# Substitutions in a minibinder against a Roseateles response regulator receiver domain-containing protein

The target is a response regulator receiver domain-containing protein from Roseateles.

Target sequence: MTDVPPTALRVLVIDDDPEGARTLSELFRCYGCATAVAYSGRVGLRLSKLFRPELVFVDFDMPDMNGLEVVAEAKVIDAEDGRHATYVCLTAGGPEITQEKADAAGFSRLLYKPLKVTDLLAVLLTARPGNFTAGTDVPAIRPARNTEVDRPPRH

Starting binder sequence: NLPPPITEEEFNALLQIIEDYEENPEGDLADFMYRFFTLFIGLRLRIRDPEKKEALQDRFLETAIKAEQ

Here is the predicted structure of the unmutated complex.
Amino acid sequence: MTDVPPTALRVLVIDDDPEGARTLSELFRCYGCATAVAYSGRVGLRLSKLFRPELVFVDFDMPDMNGLEVVAEAKVIDAEDGRHATYVCLTAGGPEITQEKADAAGFSRLLYKPLKVTDLLAVLLTARPGNFTAGTDVPAIRPARNTEVDRPPRH
Amino acid sequence: NLPPPITEEEFNALLQIIEDYEENPEGDLADFMYRFFTLFIGLRLRIRDPEKKEALQDRFLETAIKAEQ
């Protein structure tokens, strides 16, 4: 069991592929991040409110919402909370998503699958904590319980 | 509520991880990245000089990307 310090970088992964999302989340946990996982755009938006991530990885191709729709709504949620999370788009490729479109939608990066660990670490190294204000006495925010994630039990 | 600034010893520990890999670049890249990043993530808010922090990050990334190629 790993204690998550209050200064841990909070990372949300939104991807409808449960194995891919879990693998990415576990990688970030191994690198010392606090992580939450959503397997749909809608659940991801709900977790954005509860988990208050500093960095969000969003898969572009999801059945309920594409990544552009997710980031548009997530930024509204951030603004209501006075936060500025960093958004990274993940894609297998194709003409529907380009760096120019990702930039216009408000993603800071577009990463192509298969993901390289060095690209992921570069994002983590340069992420800026947009949720903290100096002198604010805010209780440590606990990750939302994973019971809200649409994931079957493994046991 | 400001954490204490990074000590010289703590910052040098980060540099030493990079320097050790630079001296033996046939070493385990995944281990290098893991060791550096798990230490870095815990210290990141305590590196208050932005130029010093950016130089450290750039040196790590350059080393890791070169080794990955």

All structures here are computer models, and every effect on binding is predicted from them rather than measured.

## 1. Tryptophan in place of Gln57

Tryptophan in place of Gln57, on the binder's third helix, is predicted to destabilize the complex. The glutamine hydrogen-bonds to the backbone of target Leu125, a bond that a bulky indole ring may be unable to reproduce. The mutant cannot be placed reliably on the target, however, so its contacts are unknown and this explanation is tentative. The starting binder remains the parent sequence.

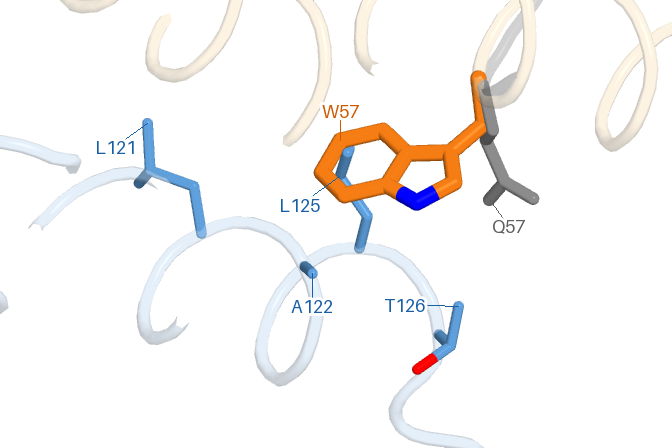
Tryptophan (orange) in place of Gln57 (gray), with the mutant laid onto the earlier pose beside target Leu121, Ala122, Leu125 and Thr126 (blue). In every panel, a dashed line is a polar contact in that particular model; some don't hold up in repeat predictions, and the text doesn't count them.

## 2. Leucine in place of Ile41

With leucine in place of Ile41, on the binder's second helix, affinity is expected to stay about the same. Isoleucine rests against target Leu9, whereas leucine meets target Gly32. These isomers differ in where they branch, and exchanging one nonpolar contact for another appears to be an even trade here. The parent sequence is unchanged.

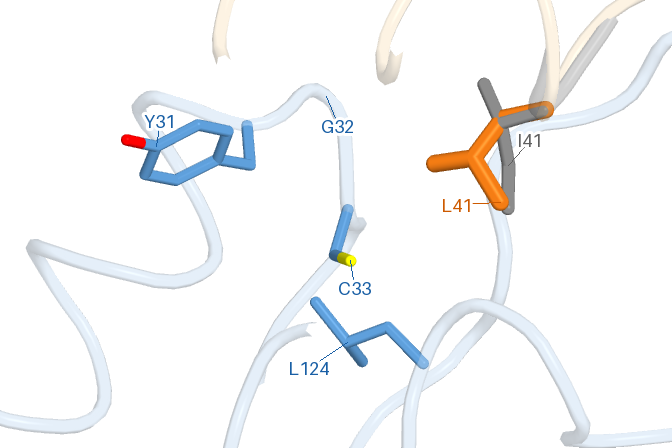
Leucine in place of Ile41, with the old binder laid onto the new pose near target Tyr31, Gly32, Cys33 and Leu124.

## 3. Threonine in place of Arg44

Threonine in place of Arg44, also on the second helix, leaves predicted stability essentially unchanged. Arginine's hydrogen bond to the backbone of target Thr7 disappears, and the short threonine only grazes target Phe132. The binder shifts: its Thr38 leaves target Tyr31, its Ile41 reaches target Phe132, and its Glu68 bonds to the backbone of target Thr118. These gains may offset the losses. Arginine stays.

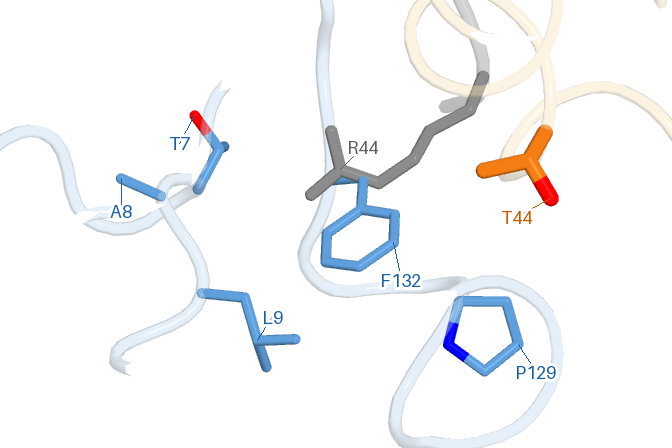
Threonine in place of Arg44, shown with target Thr7, Ala8, Leu9, Pro129 and Phe132.

## 4. Valine in place of Phe37

Valine in place of Phe37, in the binder's second helix, is predicted to stabilize the complex greatly. Phenylalanine lies against a hydrophobic patch formed by target Tyr31, Leu121, Leu124 and Leu125. Valine keeps these partners except Leu124, which binder Ile41 now picks up, while binder Phe36 gains contact with target Leu125.

A plausible reading is that the ring props the surfaces apart, and a compact side chain lets its neighbours settle in. This mutant becomes the parent sequence.

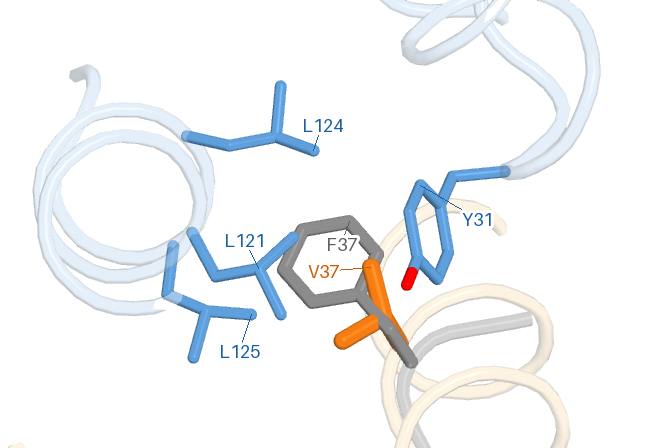
Valine in place of Phe37 among target Tyr31, Leu121, Leu124 and Leu125.

## 5. Isoleucine in place of Phe60

On the third helix, isoleucine in place of Phe60 is expected to reduce affinity. Both side chains touch target Leu125, but the binder moves. Its Val37 trades target Leu121 and Leu125 for Leu124, and its Tyr34 leaves target Tyr31. New contacts from binder Leu29 and Glu68 to target Val117 apparently do not compensate. The broad aromatic ring may help seat the binder over the hydrophobic patch, and it is retained.

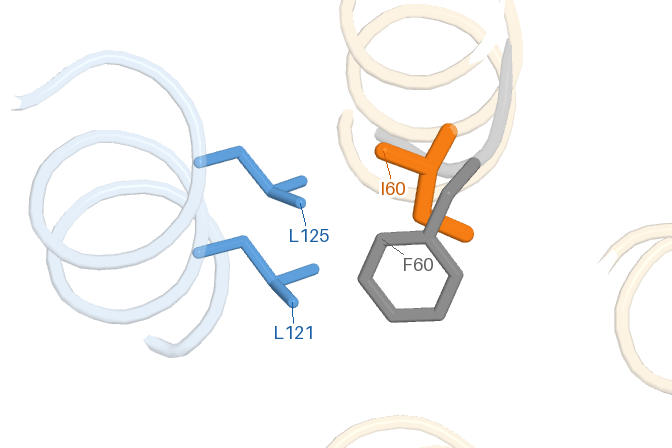
Isoleucine in place of Phe60 beside target Leu121 and Leu125.

## 6. Leucine in place of Ile41, alongside Val37

Leucine in place of Ile41, now in a binder carrying Val37, is predicted to stabilize the complex. Isoleucine touches target Leu9 and Leu124, while leucine keeps only Leu124, so the contacts alone do not explain the gain.

The same substitution is neutral in mutant 2. Binder positions 37 and 41 lie about one helical turn apart, so leucine's shape may pay off only beside the smaller neighbour. Leu41 joins the parent sequence.

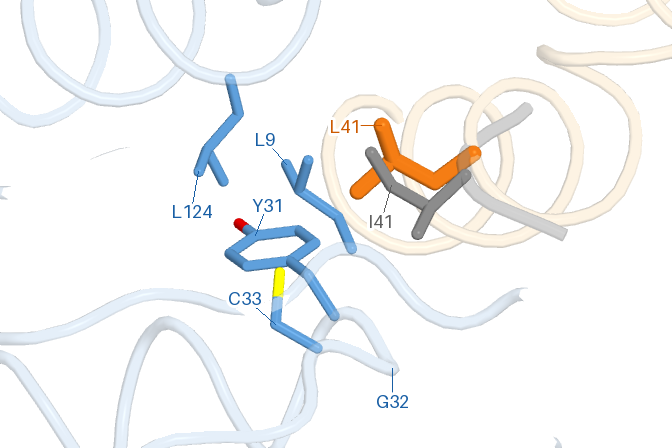
Leucine in place of Ile41, with target Leu9, Tyr31, Gly32, Cys33 and Leu124.

## 7. Glutamine in place of Leu45

Reduced affinity is expected from glutamine in place of Leu45, on the second helix. Leucine sits against target Thr7, whereas the polar glutamine only brushes target Thr7 and Pro129. Next door, binder Arg44 loses its hold on target Thr7 and Leu9, and binder Phe36 leaves target Leu125. Although binder Glu68 gains a backbone hydrogen bond at target Thr118, the leucine seems to matter more, perhaps by steadying its neighbours. The substitution is dropped.

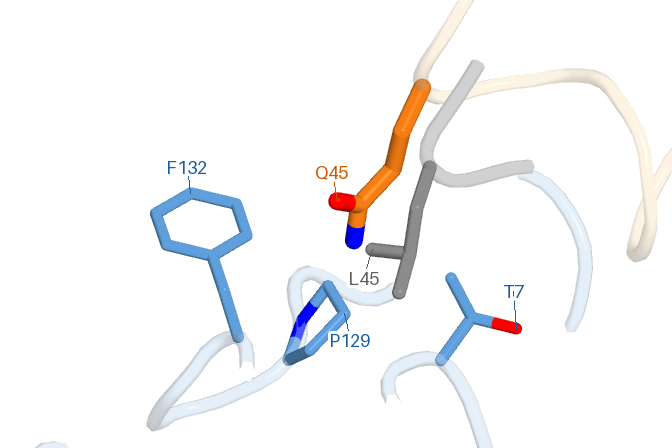
Glutamine in place of Leu45 near target Thr7, Pro129 and Phe132.

## 8. Arginine in place of Ile65

Arginine in place of Ile65, on the third helix, is expected to enhance affinity. It preserves isoleucine's contact with target Thr118 and adds a salt bridge to target Asp119. Arginine can do both jobs because it has a hydrocarbon stem and a charged tip. It also comes close to the positive charge of target Arg109, but the salt bridge appears to outweigh that repulsion. Arg65 is carried forward.

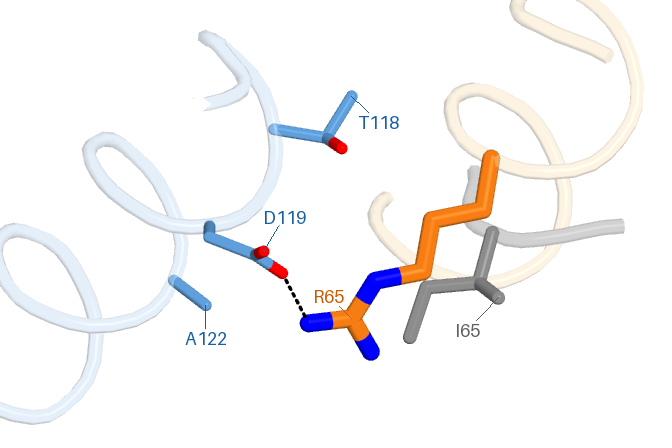
Arginine in place of Ile65 beside target Thr118, Asp119 and Ala122.

## 9. Leucine in place of Val37

Leucine in place of Val37 is predicted to destabilize the complex severely. Either residue reaches target Tyr31, Leu121 and Leu125 from the second helix, so the difference shows in the neighbours. Binder Phe36 loses target Leu125 and binder Leu41 loses target Leu124, although binder Tyr34 gains target Cys30.

The lost contacts mirror those gained in mutant 4, supporting the idea that larger side chains here hold the helix away. The parent sequence keeps valine.

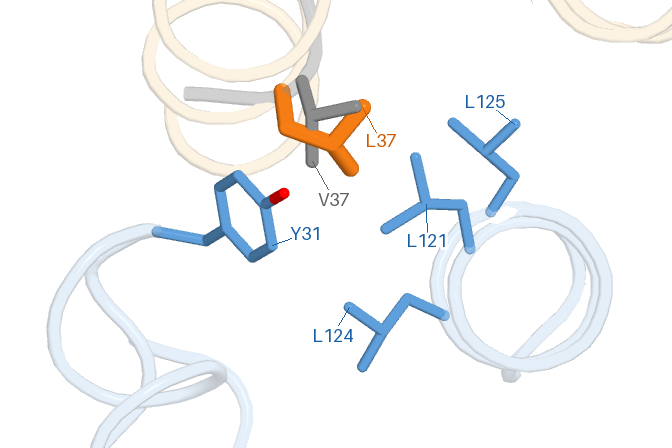
Leucine in place of Val37 among target Tyr31, Leu121, Leu124 and Leu125.

## 10. Glycine in place of Ala30

Glycine in place of Ala30 has no appreciable effect on predicted affinity. Neither residue makes a lasting contact with the target from this second-helix position, so removing the methyl group takes nothing obvious from the interface. Glycine generally favors helices less than alanine does, but no cost is evident here. The substitution is not adopted.

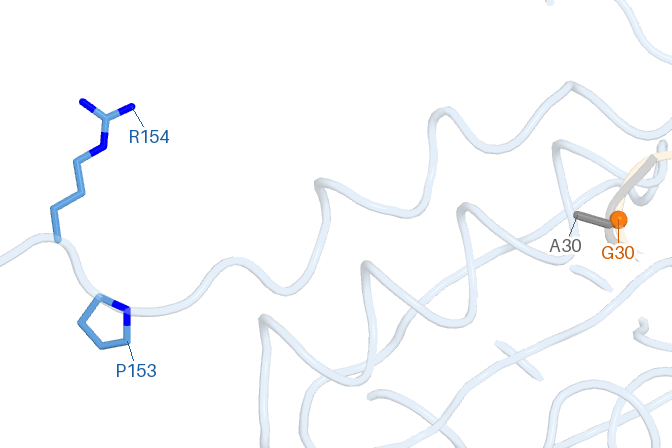
Glycine in place of Ala30, shown with target Pro153 and Arg154.

## 11. Valine in place of Tyr34

The complex is predicted to be about as stable with valine in place of Tyr34. Both residues touch target Tyr31 from the second helix, suggesting that this contact does not require an aromatic ring. Binder Met33 gains contact with that same target tyrosine as binder Thr38 loses it, and binder Arg65 no longer lies close to target Arg109. With no net benefit, the parent sequence keeps Tyr34.

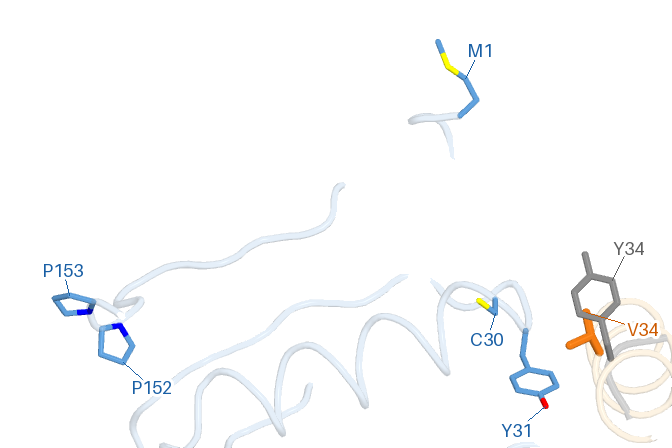
Valine in place of Tyr34, with target residues including Cys30 and Tyr31.

## 12. Isoleucine in place of Gln57

Enhanced affinity is expected with isoleucine in place of Gln57. In the parent sequence, this third-helix glutamine touches target Leu125 and hydrogen-bonds to its backbone. Isoleucine gives up the bond but lies against both target Leu125 and Thr126, while binder Leu61 loses contact with that leucine.

Nonpolar packing may be worth more here than a hydrogen bond, whose partners must shed water before they pair. Ile57 enters the parent sequence.

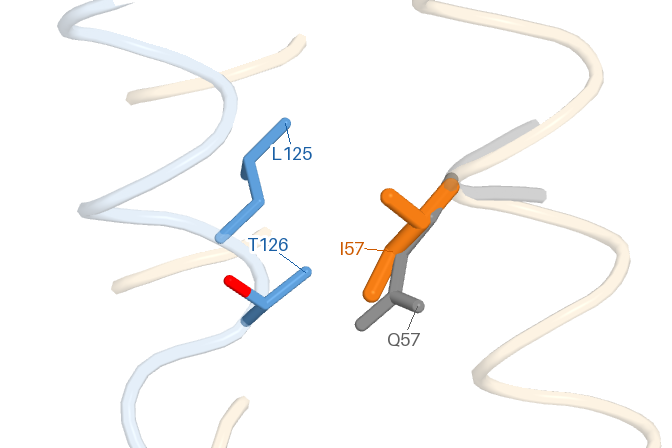
Isoleucine in place of Gln57 beside target Leu125 and Thr126.

## 13. Tyrosine in place of Ile57

Tyrosine in place of Ile57 is expected to leave affinity much as it is. The ring covers the same target residues, Leu125 and Thr126. Binder Leu61 regains target Leu125 and binder Glu68 bonds to the backbone of target Thr118, without a clear benefit. The position seems to accept either an aliphatic or an aromatic surface, although the tryptophan in mutant 1, on an earlier parent sequence, suggests a limit. Isoleucine stays.

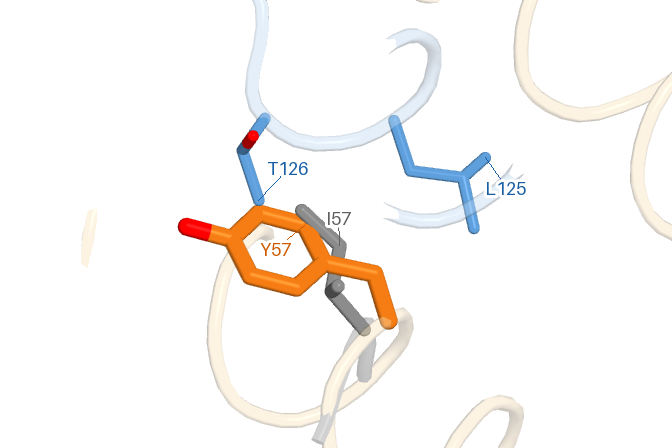
Tyrosine in place of Ile57 beside target Leu125 and Thr126.

## 14. Glutamate in place of Phe40

Glutamate in place of Phe40, on the second helix, is predicted to destabilize the complex strongly. Like phenylalanine, it touches target Leu125, and it even forms a salt bridge with target Arg128. Yet the binder shifts, and its Leu45, Ile57 and Phe60 lose target Thr7, Thr126 and Leu121, respectively, while its Glu68 gains backbone bonds to target Val117 and Thr118.

The new polar contacts probably cannot repay the lost packing and the cost of placing a charge against a leucine. Phe40 is retained.

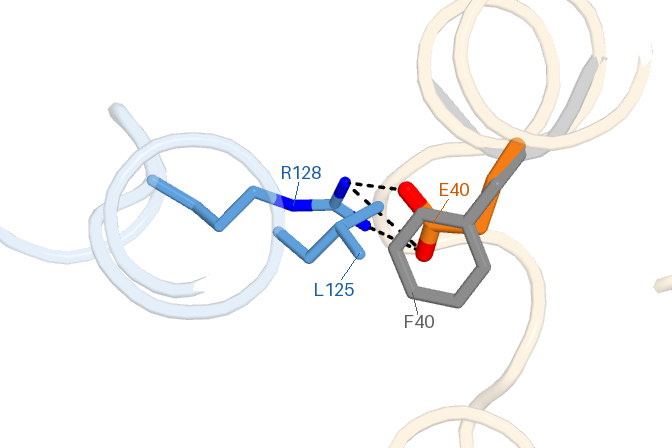
Glutamate in place of Phe40, with the old binder laid onto the new pose near target Leu125 and Arg128.

## 15. Threonine in place of Arg44, in the current parent sequence

This time, threonine in place of Arg44 is expected to reduce affinity. Besides bonding to the backbone of target Thr7, the arginine now lies along target Leu9 and forms a salt bridge with target Glu54. Threonine holds no persistent contact, the binder moves, and its Leu45 leaves target Thr7 and Pro129.

Arginine has more to lose than in mutant 3, which probably accounts for the different outcome. It remains in the parent sequence.

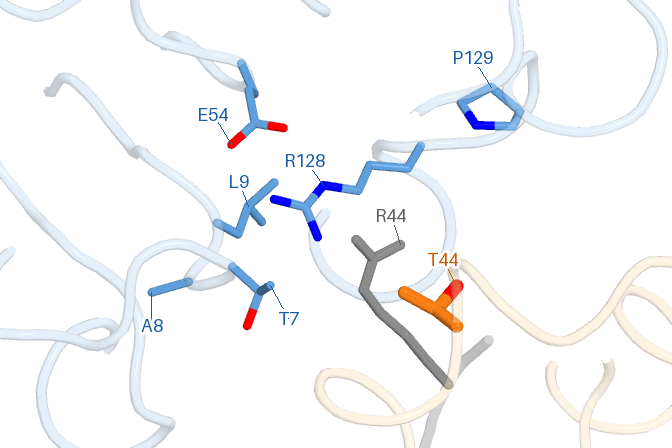
Threonine in place of Arg44, with target residues including Thr7, Leu9, Glu54 and Pro129.

## 16. Aspartate in place of Leu61

A large reduction in affinity is expected from aspartate in place of Leu61, on the third helix. Leucine rests on target Ala122, whereas aspartate only skims target Thr118 and Ala122, and binder Phe60 loses target Leu121. A short, charged side chain is a poor match for alanine's methyl group, and aspartate's low helix propensity may add to the penalty. The mutant is set aside.

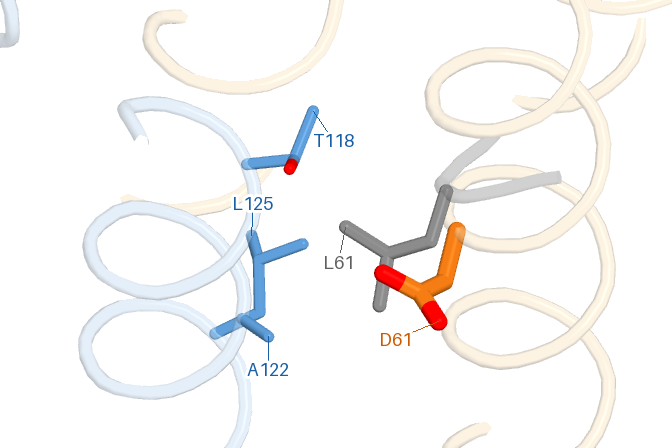
Aspartate in place of Leu61 near target Thr118, Ala122 and Leu125.

## 17. Glutamine in place of Glu68

Glutamine in place of Glu68, near the end of the third helix, is predicted to destabilize the complex. Both residues touch target Thr118, but only glutamate hydrogen-bonds to it. Their shapes are similar, so the likely difference is that a carboxylate accepts hydrogen bonds more strongly than an amide. A new contact between binder Leu45 and target Phe132 does not appear to make up for it, and Glu68 stays.

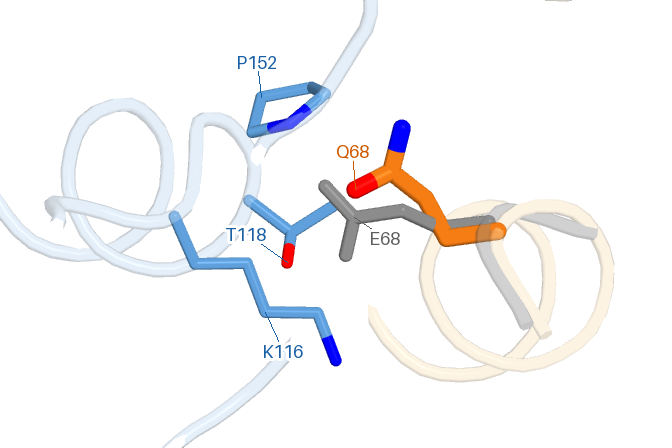
Glutamine in place of Glu68, with the old binder laid onto the new pose near target Lys116, Thr118 and Pro152.

## 18. Isoleucine in place of Ala64

Isoleucine in place of Ala64, on the third helix, is expected to reduce affinity sharply. Alanine scarcely reaches target Thr118, and isoleucine makes fuller contact. However, binder Arg65 loses that threonine, and on the second helix, binder Tyr34 and Leu41 lose target Tyr31 and Leu124, respectively. The added bulk may act as a wedge, improving a local contact while loosening distant ones. The parent sequence keeps alanine.

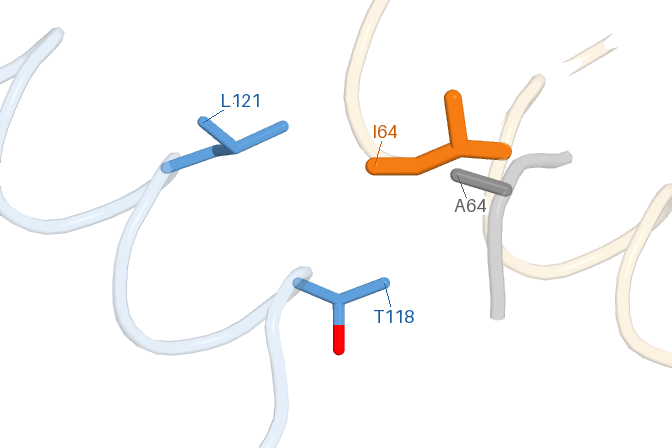
Isoleucine in place of Ala64 beside target Thr118 and Leu121.

## 19. Phenylalanine in place of Tyr21

Predicted stability is about the same with phenylalanine in place of Tyr21, on the binder's first helix. Neither ring stays in contact with the target, so the missing hydroxyl group probably has no part in the interface. The substitution is not carried forward.

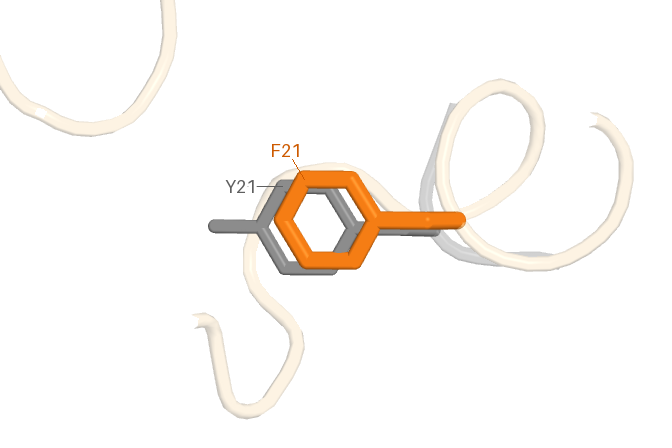
Phenylalanine in place of Tyr21, with no target residue near enough to be drawn.

## The final design and what the target favors

The best design overall is mutant 12, which carries valine in place of Phe37, leucine in place of Ile41, isoleucine in place of Gln57 and arginine in place of Ile65. Together, these substitutions are predicted to stabilize the complex greatly relative to the start, and the interface is modelled with confidence.

Final binder sequence: NLPPPITEEEFNALLQIIEDYEENPEGDLADFMYRFVTLFLGLRLRIRDPEKKEALIDRFLETARKAEQ

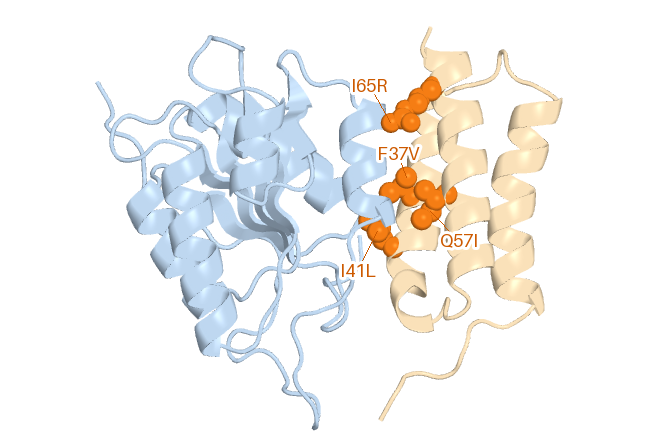
The whole final complex, with the target in pale blue, the binder in pale orange and the side chains that differ from the start as orange spheres.

The predictions favor a binder whose second and third helices present a closely fitted nonpolar face to target Tyr31, Leu121, Ala122, Leu124 and Leu125. On the binder, that means a compact valine at 37 with leucine at 41, phenylalanines at 40 and 60, leucine at 61 and a small alanine at 64. Isoleucine and tyrosine serve about equally at 57.

Around this core, the models favor side chains that reach specific partners. Binder Arg44 engages target Thr7, Leu9 and Glu54, with binder Leu45 packing alongside. Binder Arg65 pairs with target Asp119, and binder Glu68 hydrogen-bonds to target Thr118. Binder positions 21, 30 and 34 tolerate the substitutions tried.

The predictions argue most strongly against extra bulk at binder positions 37 and 64 and acidic residues at 40 and 61. They also disfavor glutamine at 45 or 68, isoleucine at 60, threonine at 44 once the arginine is fully engaged and, less certainly, tryptophan at 57. Throughout, they favor side chains that fit their own site while leaving their neighbours seated on the target.